Designing a nanobody against a Parcubacteria cupin barrel protein

This site on the Cupin 2 conserved barrel domain-containing protein from the Parcubacteria group poses a problem of mixed chemistry. Its strands and loops place acidic and basic side chains beside leucine, valine and proline. A binder has to cover nonpolar surface while compensating the polar groups from which it strips water.

The target sequence: MKVSACVGTTVSRLAPVEGLQCLRVEVAPHGEIPLHRHDCAATMIVIAGTARKLLASGRPGRMVRAGEVVVKQPRELHGFVDIGPEGFKFISLSSGEGIVKGESTWDIEFA

The starting nanobody: EVQLVESGGGVVQPGGSLRLSCVASRIDISSSLMAWYRQTPGNQRDWLATISTSGYIYYADSVKGRFTVSRDNAKNTVYLQMNSLRPEDTALYYCRDEVNNYWGQGTLVTVSS

The predicted pose of the binder on its target:
């Protein structure tokens, strides 16, 4: 599914594991995930490509790449810019009701 | 060679406004993450704001609501509109290409009563 507020971003639901919502997220090279937050804790496992992670302040931080794990606390601000030429792909594992609620709504709060 | 050239600095009274420009050459800013920083003597450069390739803008808390970033890709230029200026905004202001790590030479802003 496309996320209207996140340029070049698609999200696919994967089979859930033990109450965790599992998402595959893909960001195209021209894309961006703006600074945002959500109520649930989440762990990202980067499977391909690169992006620059935004700090909670919105300042661009370090590059993240395949093989890295990024842990998000509940309501921690985060985002990704400067998407590499091969895009940026990750698996998201989230607690509670997750990030995607219902059929197609990515329930996130932009900063 | 890539160059970023800031201009528009000057002396202004508290409460005043200034608009800074950063003109880029030999790099296309439409494909880059552009930022503004400032520096006071004896201190590290402070991040102020960043405009992404998609047009999202991120501001440091110290300037949010007073400073606005914009971009004109046709002129290969990034702007910093500074309103409600305070004496503590006195600094050398730098433009930066965050993706390629290029810096401008800086333009001086002095806010003095």
């Amino acid at each position: 599914m496309k996320v209207s507020a996140c340029v070049g971003t698609t999200v696919s639901r994967l089979a859930p594991v033990e109450g965790l919502q599992c998402l595959r997220v893909e960001v195209a090279p021209h894309g961006e995930i703006p600074l945002h937050r959500h109520d649930c804790a989440a762990t990202m496992i980067v499977i391909a490509g690169t992006a620059r992670k935004l700090l909670a302040s919105g300042r661009p931080g370090r590059m993240v790449r395949a093989g890295e794990v990024v842990v998000k606390q509940p309501r921690e601000l985060h985002g990704f810019v400067d998407i590499g030429p091969e895009g940026f792909k990750f698996i998201s594992l989230s607690s509670g009701e997750g990030i995607v609620k219902g059929e197609s709504t990515w329930d996130i709060e932009f900063a | 060679e890539v160059q970023l050239v800031e201009s528009g600095g000057g002396v202004v009274q508290p409460g005043g406004s200034l608009r800074l420009s950063c003109v880029a050459s030999r790099i296309d800013i439409s494909s880059s993450l552009m930022a503004w920083y400032r520096q006071t003597p004896g201190n590290q450069r402070d991040w102020l704001a960043t405009i992404s390739t998609s047009g999202y803008i991120y501001y440091a808390d110290s300037v949010k609501g007073r400073f606005t970033v914009s971009r004109d890709n046709a002129k290969n230029t990034v702007y910093l509109q500074m309103n409600s200026l305070r004496p503590e905004d006195t600094a050398l202001y730098y433009c930066r290409d965050e993706v390629n790590n290029y810096w401008g030479q800086g333009t001086l802003v002095t806010v003095s009563s």

All structures and binding outcomes here are computed predictions, and none is measured experimentally. Residues are numbered sequentially along each chain, without an antibody numbering scheme.

At the start, the nanobody meets the target mainly through its second binding loop, CDR2, together with Leu33 in CDR1 and Trp47 in the framework. Each step makes replacements in the best design so far, initially this starting nanobody.

Step 1. Aspartate goes in place of Ser54, methionine in place of Tyr58 and phenylalanine in place of Glu98. Ser54 and Tyr58 hydrogen-bond to target Glu32, and Tyr58 also lies against target Leu35, Leu54 and Gly58. Glu98, in CDR3, only grazes target Arg52 and Pro60. Predicted affinity decreases sharply, and no reliable bound arrangement emerges. Removing two hydroxyls and adding an acid beside the target's glutamate may be responsible.

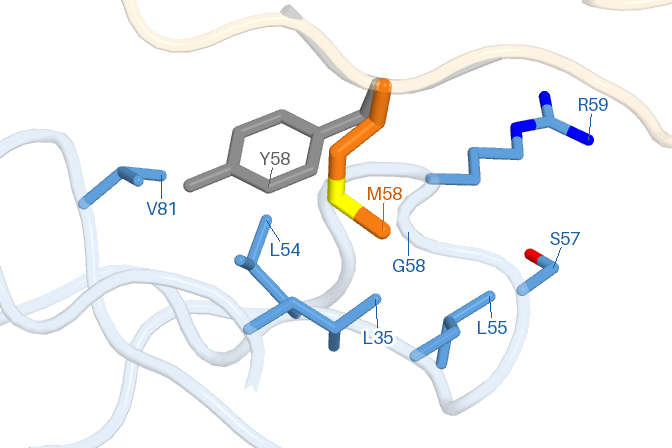
Methionine (orange) in place of Tyr58 (gray), overlaid on the earlier pose, with target residues in blue, including Leu35, Leu54 and Gly58. Dashes in these pictures mark polar contacts in a single prediction; the text goes by what most predictions agree on, which may be fewer bonds.

Step 2. The binder takes tyrosine in place of Thr53, tryptophan in place of Tyr56 and lysine in place of Tyr58. Thr53 has no lasting contact, while Tyr56 hydrogen-bonds to the backbone of target Ala5 and rests on target Glu32 and Pro34. Tyr58 covers the target's two leucines. The predicted loss is large, leaving the complex uncertain. Lysine plausibly suits those leucines poorly, though either larger ring could also interfere.

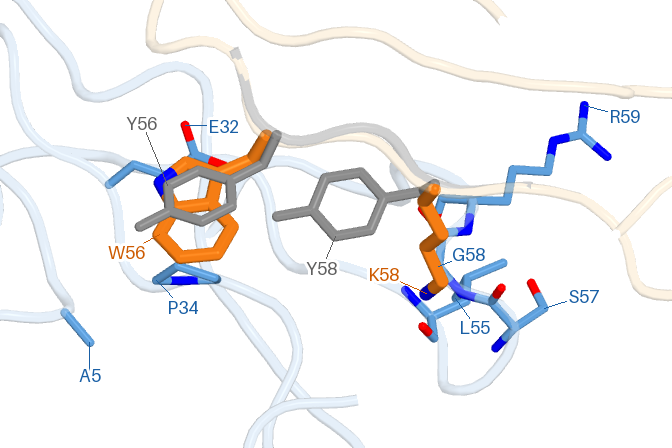
Tryptophan in place of Tyr56 and lysine in place of Tyr58, overlaid on the earlier pose near target Glu32, Pro34 and Gly58.

Step 3. This step puts lysine in place of Thr53 and arginine in place of both Ser54 and Glu98. Of these, only Ser54 has a firm contact, with target Glu32. The variant is predicted to bind far worse and cannot be placed reliably. Positive charge might seem to suit that glutamate, but long side chains may crowd it, and Arg98 could repel target Arg52.

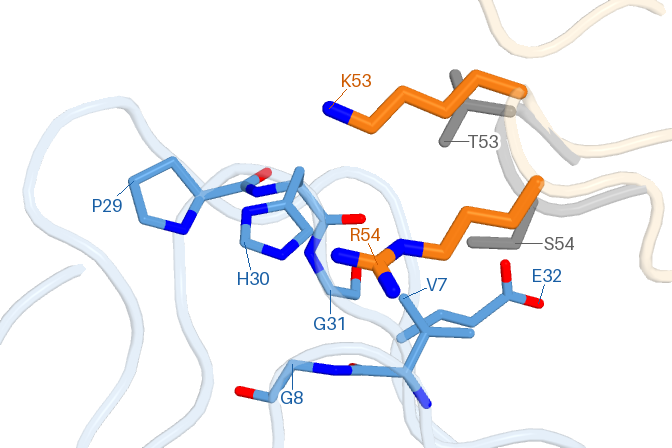
Arginine in place of Ser54 and lysine in place of Thr53, overlaid on the earlier pose near target His30, Gly31 and Glu32.

Step 4. Isoleucine goes in place of Ser54, histidine in place of Tyr56 and aspartate in place of the lightly engaged Glu98. Ser54 bonds to target Glu32, and Tyr56 to the backbone of target Ala5. Predicted affinity decreases. Ile54 touches target Val7 and Glu32, His56 keeps only target Pro34, and Asp98 remains marginal. Both hydrogen bonds disappear, and the added nonpolar contact apparently fails to compensate.

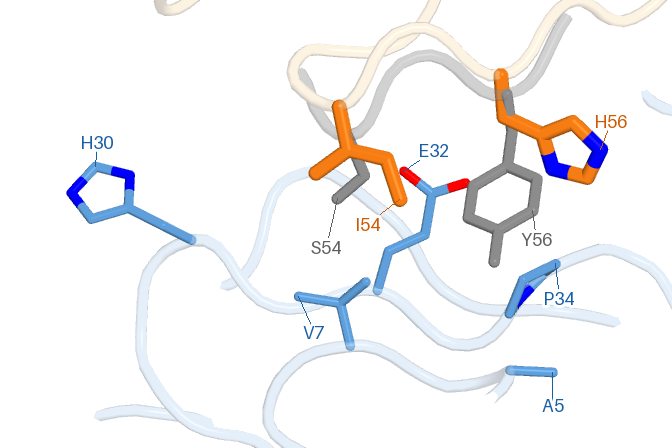
Histidine in place of Tyr56 and isoleucine in place of Ser54, with target Ala5, Val7, Glu32 and Pro34.

Step 5. The single replacement is arginine in place of Val99, a CDR3 residue that brushes target Arg52 and Asp82. Predicted affinity is essentially unchanged, and valine stays. Arg99 forms a salt bridge with target Asp82 and bonds to the backbone of target Ile83. The cost of desolvating and ordering a flexible, charged side chain may cancel these gains.

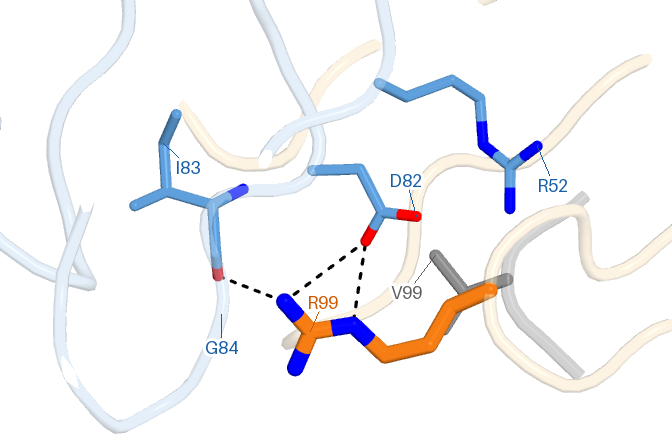
Arginine in place of Val99, with target Arg52, Asp82 and Ile83.

Step 6. Tryptophan goes in place of Thr50, a CDR2 residue resting against target Pro60. A large predicted loss follows, with no dependable model of the complex. Aromatic rings often pair well with proline, but this position probably lacks room for one so large.

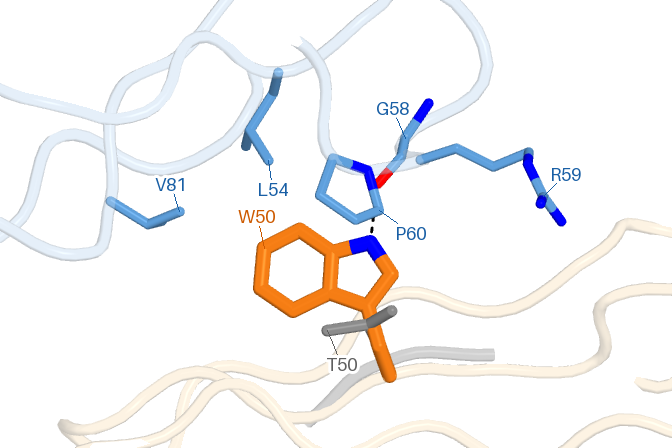
Tryptophan in place of Thr50, with target Gly58, Pro60 and Val81.

Step 7. The binder takes phenylalanine in place of both Leu33 and Tyr58, and serine in place of the unengaged Thr53. Leu33 contacts target Pro60 and Val81, while Tyr58 offers its hydroxyl to target Glu32. Predicted affinity decreases greatly, and the binding geometry is unresolved. Extra bulk at 33 or the missing hydroxyl at 58 could explain why such conservative replacements cost so much.

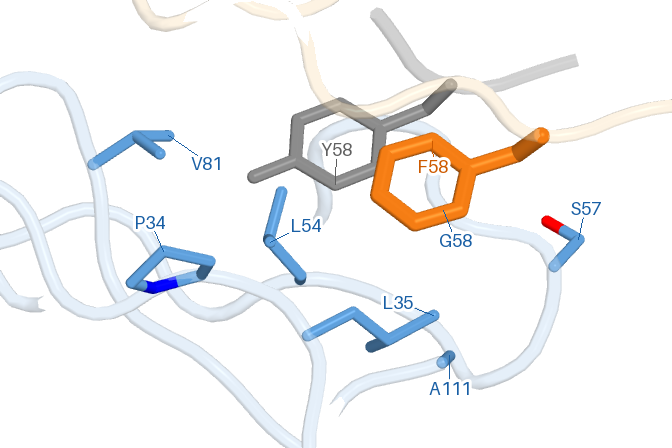
Phenylalanine in place of Tyr58, with target Leu35, Leu54 and Gly58.

Step 8. Asparagine goes in place of Tyr58, whose ring spans target Leu35, Leu54 and Gly58. The design is predicted to bind far worse and has no trustworthy placement. This replacement stands alone, so the loss belongs to position 58. A short amide presumably cannot match the ring's nonpolar surface or the hydroxyl's reach.

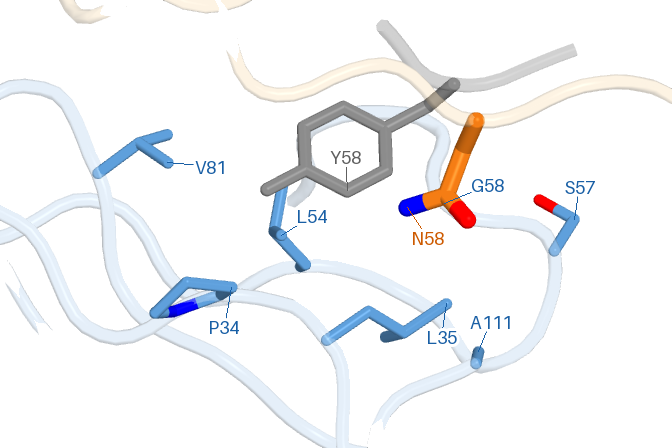
Asparagine in place of Tyr58, with target Pro34, Leu35 and Leu54.

Step 9. This step combines proline in place of Leu33, arginine in place of Ser54 and tryptophan in place of Tyr58. The original residues touch target Pro60, Glu32 and Leu35, respectively, among others. The predicted loss is again large, and no contacts can be assigned reliably. Proline may distort CDR1, and either larger side chain may crowd CDR2.

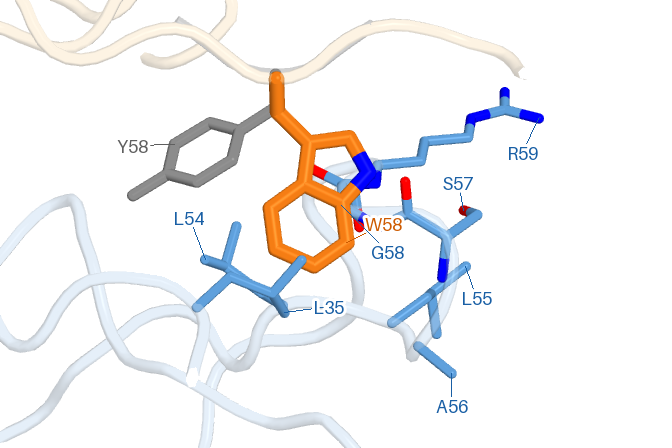
Tryptophan in place of Tyr58, overlaid on the earlier pose near target Leu35, Leu54 and Gly58.

Step 10. Valine goes in place of Leu33, phenylalanine in place of Tyr58 and aspartate in place of Glu98. Leu33 and, faintly, Glu98 meet target Pro60, while Tyr58 bonds to target Glu32. Predicted affinity decreases steeply, with no convincing complex. Phe58 is shared with step 7, which suggests that the hydroxyl matters, although both steps also replace Leu33.

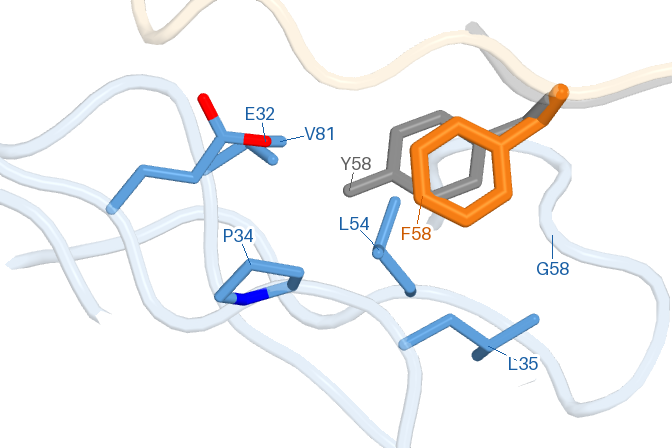
Phenylalanine in place of Tyr58, overlaid on the earlier pose near target Glu32, Leu35 and Leu54.

Step 11. The binder takes proline in place of Ser52, alanine in place of Ser54 and isoleucine in place of Tyr56. Both serines hydrogen-bond to target Glu32, which Tyr56 also touches. The variant is predicted to bind worse. Pro52 meets target Val81 and Ile56 meets target Pro34, but Ala54 scarcely reaches the glutamate, and Tyr58 no longer bonds to it. Depriving that carboxylate of partners probably outweighs new backbone bonds elsewhere.

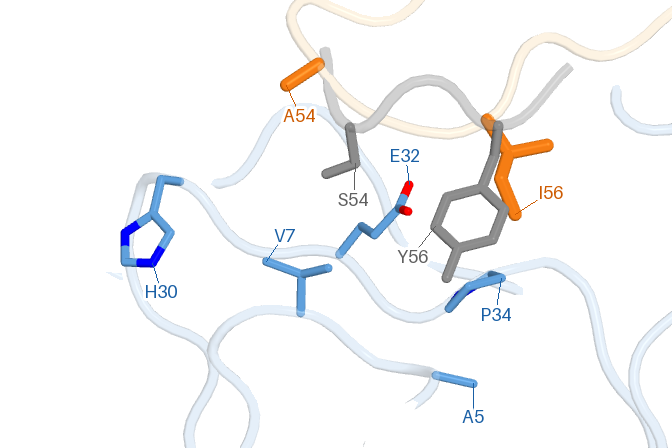
Isoleucine in place of Tyr56 and alanine in place of Ser54, with target Ala5, Glu32 and Pro34.

Step 12. Tryptophan goes in place of Ser52, one of the hydrogen-bond partners of target Glu32. The result is a large predicted loss, and the nanobody's position becomes uncertain. The indole likely overfills a space suited to a small side chain.

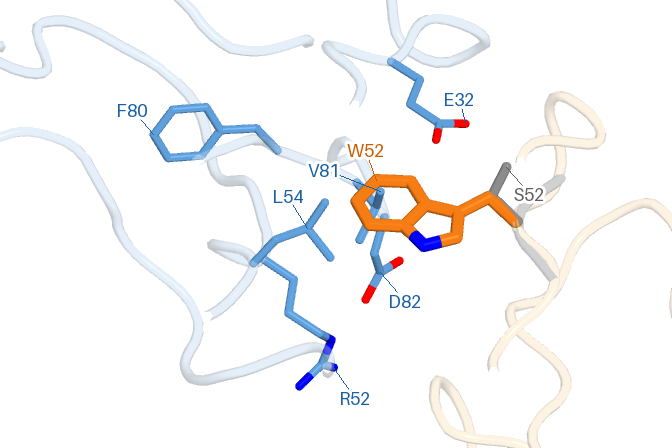
Tryptophan in place of Ser52, overlaid on the earlier pose near target Glu32, Val81 and Asp82.

Step 13. Glycine goes in place of Ser54, which touches and bonds to target Glu32. Predicted affinity holds about level, so the starting nanobody remains the best design so far. Gly54 bonds to the same glutamate through its backbone, which may explain why the serine side chain is dispensable.

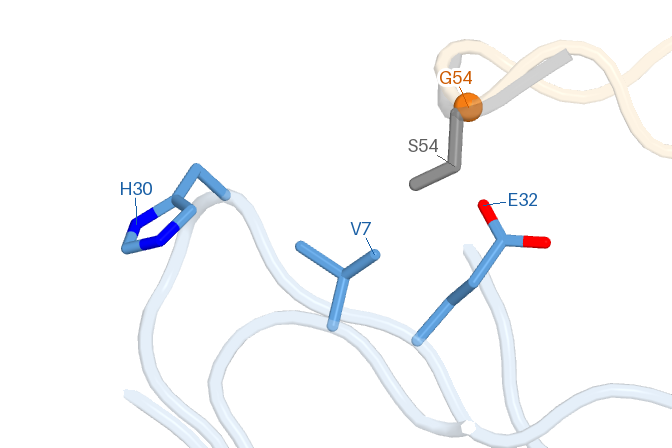
Glycine in place of Ser54, with target Val7, His30 and Glu32.

Step 14. The replacement is tyrosine in place of Glu98, which only skims target Arg52 and Pro60. Predicted affinity increases, and this becomes the best design so far. Tyr98 settles against both residues, probably because a flat ring complements proline and arginine's extended side chain. CDR2 also adjusts: Thr50 bonds to the backbone of target Gly58, and Thr53 gains hydrogen bonds to target Glu32 while Ser54 and Tyr58 each lose one.

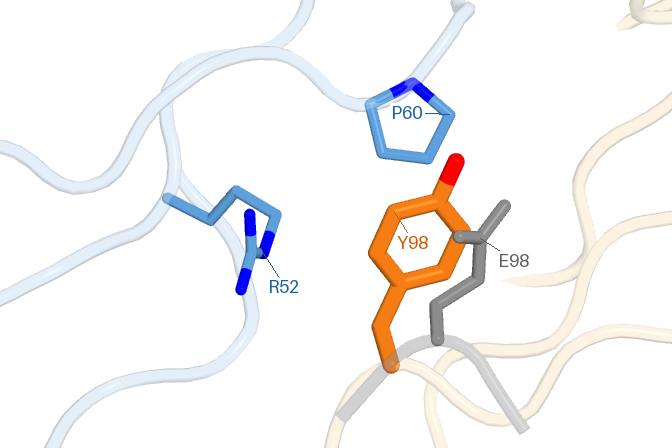
Tyrosine in place of Glu98, with target Arg52 and Pro60.

Step 15. With Tyr98 carried forward, threonine goes in place of both Ser52 and Tyr56, and arginine in place of Tyr58. Ser52 bonds to target Glu32, Tyr56 contacts target Ala5 and Pro34, and Tyr58 now bonds to the backbone of target Leu35. The design is predicted to bind far worse, without a credible bound arrangement. Removing both CDR2 rings is the likeliest cause.

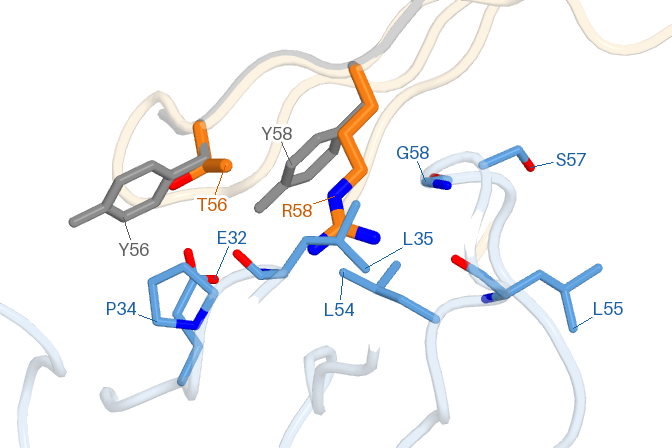
Arginine in place of Tyr58 and threonine in place of Tyr56, overlaid on the earlier pose near target Pro34, Leu35 and Leu54.

Step 16. Phenylalanine goes in place of both Leu33 and Tyr98, and leucine in place of Tyr56. Leu33 and Tyr98 share target Pro60, while Tyr56 covers target Pro34. Predicted affinity decreases sharply, and the interface cannot be modelled reliably. As in step 7, Phe33 may be too bulky, but the three effects cannot be separated here.

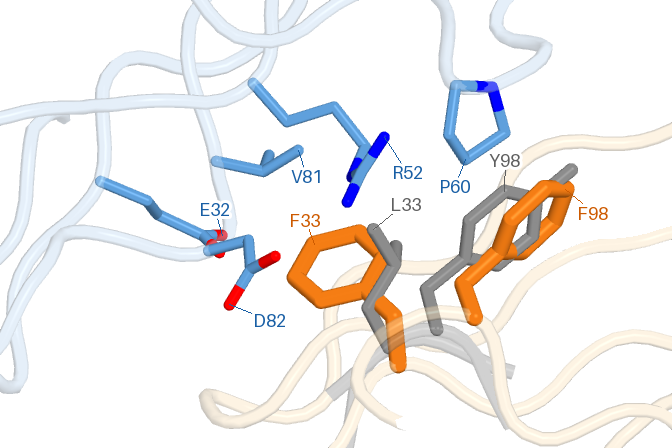
Phenylalanine in place of Leu33 and Tyr98, with target Arg52, Pro60 and Val81.

Step 17. The binder takes glycine in place of Thr53 and threonine in place of both Ile57 and Val99. Thr53 bonds to target Glu32, Ile57 has no persistent contact, and Val99 grazes target Asp82. There is a predicted gain, and all three replacements carry forward. Thr99 touches and hydrogen-bonds to that aspartate, which Leu33 now also reaches. Gly53 nearly leaves target Glu32, but Ser54 regains its bond there, and Thr57 stays unengaged. Adding a hydroxyl at 99 while keeping valine's shape plausibly helps, although no variant isolates it.

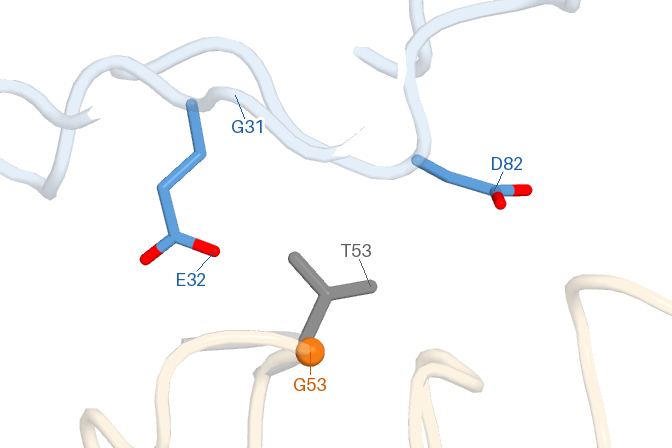
Glycine in place of Thr53, with target Gly31, Glu32 and Asp82.

Step 18. Threonine goes in place of Ser52, glycine in place of Ser54 and phenylalanine in place of Tyr98. The serines bond to target Glu32, and Tyr98 lies on target Arg52 and Pro60. The variant is predicted to bind better, and all three replacements are kept. Thr52 retains its bond and adds contact with target Val81, Gly54 bonds through its backbone, and Phe98 preserves the ring contacts. Threonine's extra methyl may contribute, but the gain belongs to the combination. Thr52 and Phe98 were therefore probably not the main trouble in steps 15 and 16.

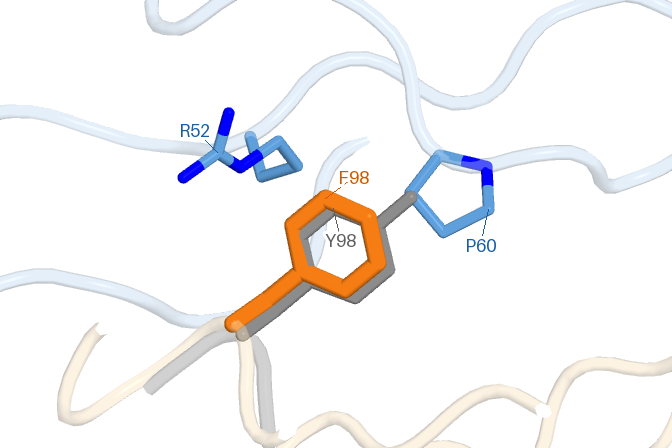
Phenylalanine in place of Tyr98, with target Arg52 and Pro60.

The step 18 design is the best overall and is predicted to bind far better than the start, with a confidently modelled interface. It carries Thr52, Gly53, Gly54, Thr57, Phe98 and Thr99.

Its sequence: EVQLVESGGGVVQPGGSLRLSCVASRIDISSSLMAWYRQTPGNQRDWLATITGGGYTYYADSVKGRFTVSRDNAKNTVYLQMNSLRPEDTALYYCRDFTNNYWGQGTLVTVSS

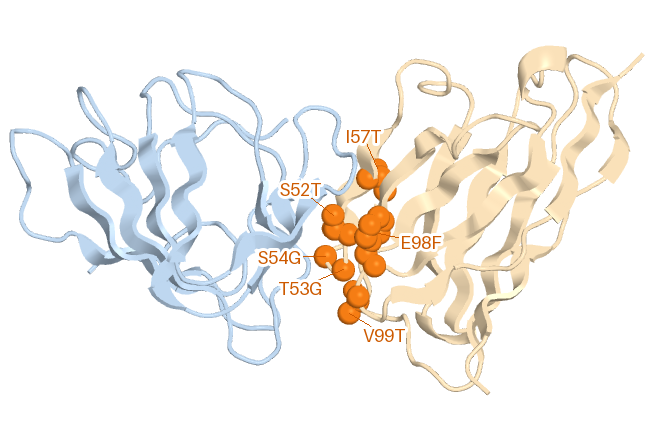
The final complex, with the target pale blue, the binder pale orange and side chains that differ from the start as orange spheres.

The predictions favor a binder that covers this target's nonpolar patches with closely fitted side chains. Tyr58 lies across target Leu35, Leu54 and Gly58 and bonds to the backbone of the first. Tyr56 covers target Pro34, Leu33 meets target Pro60 and Val81, and the untested Trp47 lines target residues 57 to 59. Position 98 favors an aromatic ring against target Arg52 and Pro60, apparently with no need for a hydroxyl.

At the target's acids, the predictions favor small, neutral hydrogen-bond donors: serine or threonine at 52 and serine or glycine at 54 for target Glu32, and threonine at 99 for target Asp82. An arginine salt bridge from position 99 brings no predicted gain.

The clearest things to avoid are tryptophan at binder positions 50 and 52 and the replacement of Tyr58, which accompanies a large predicted loss every time. Replacing Leu33 or Tyr56, or adding charge at 53 or 54, also looks unfavorable, though that evidence comes only from combined replacements.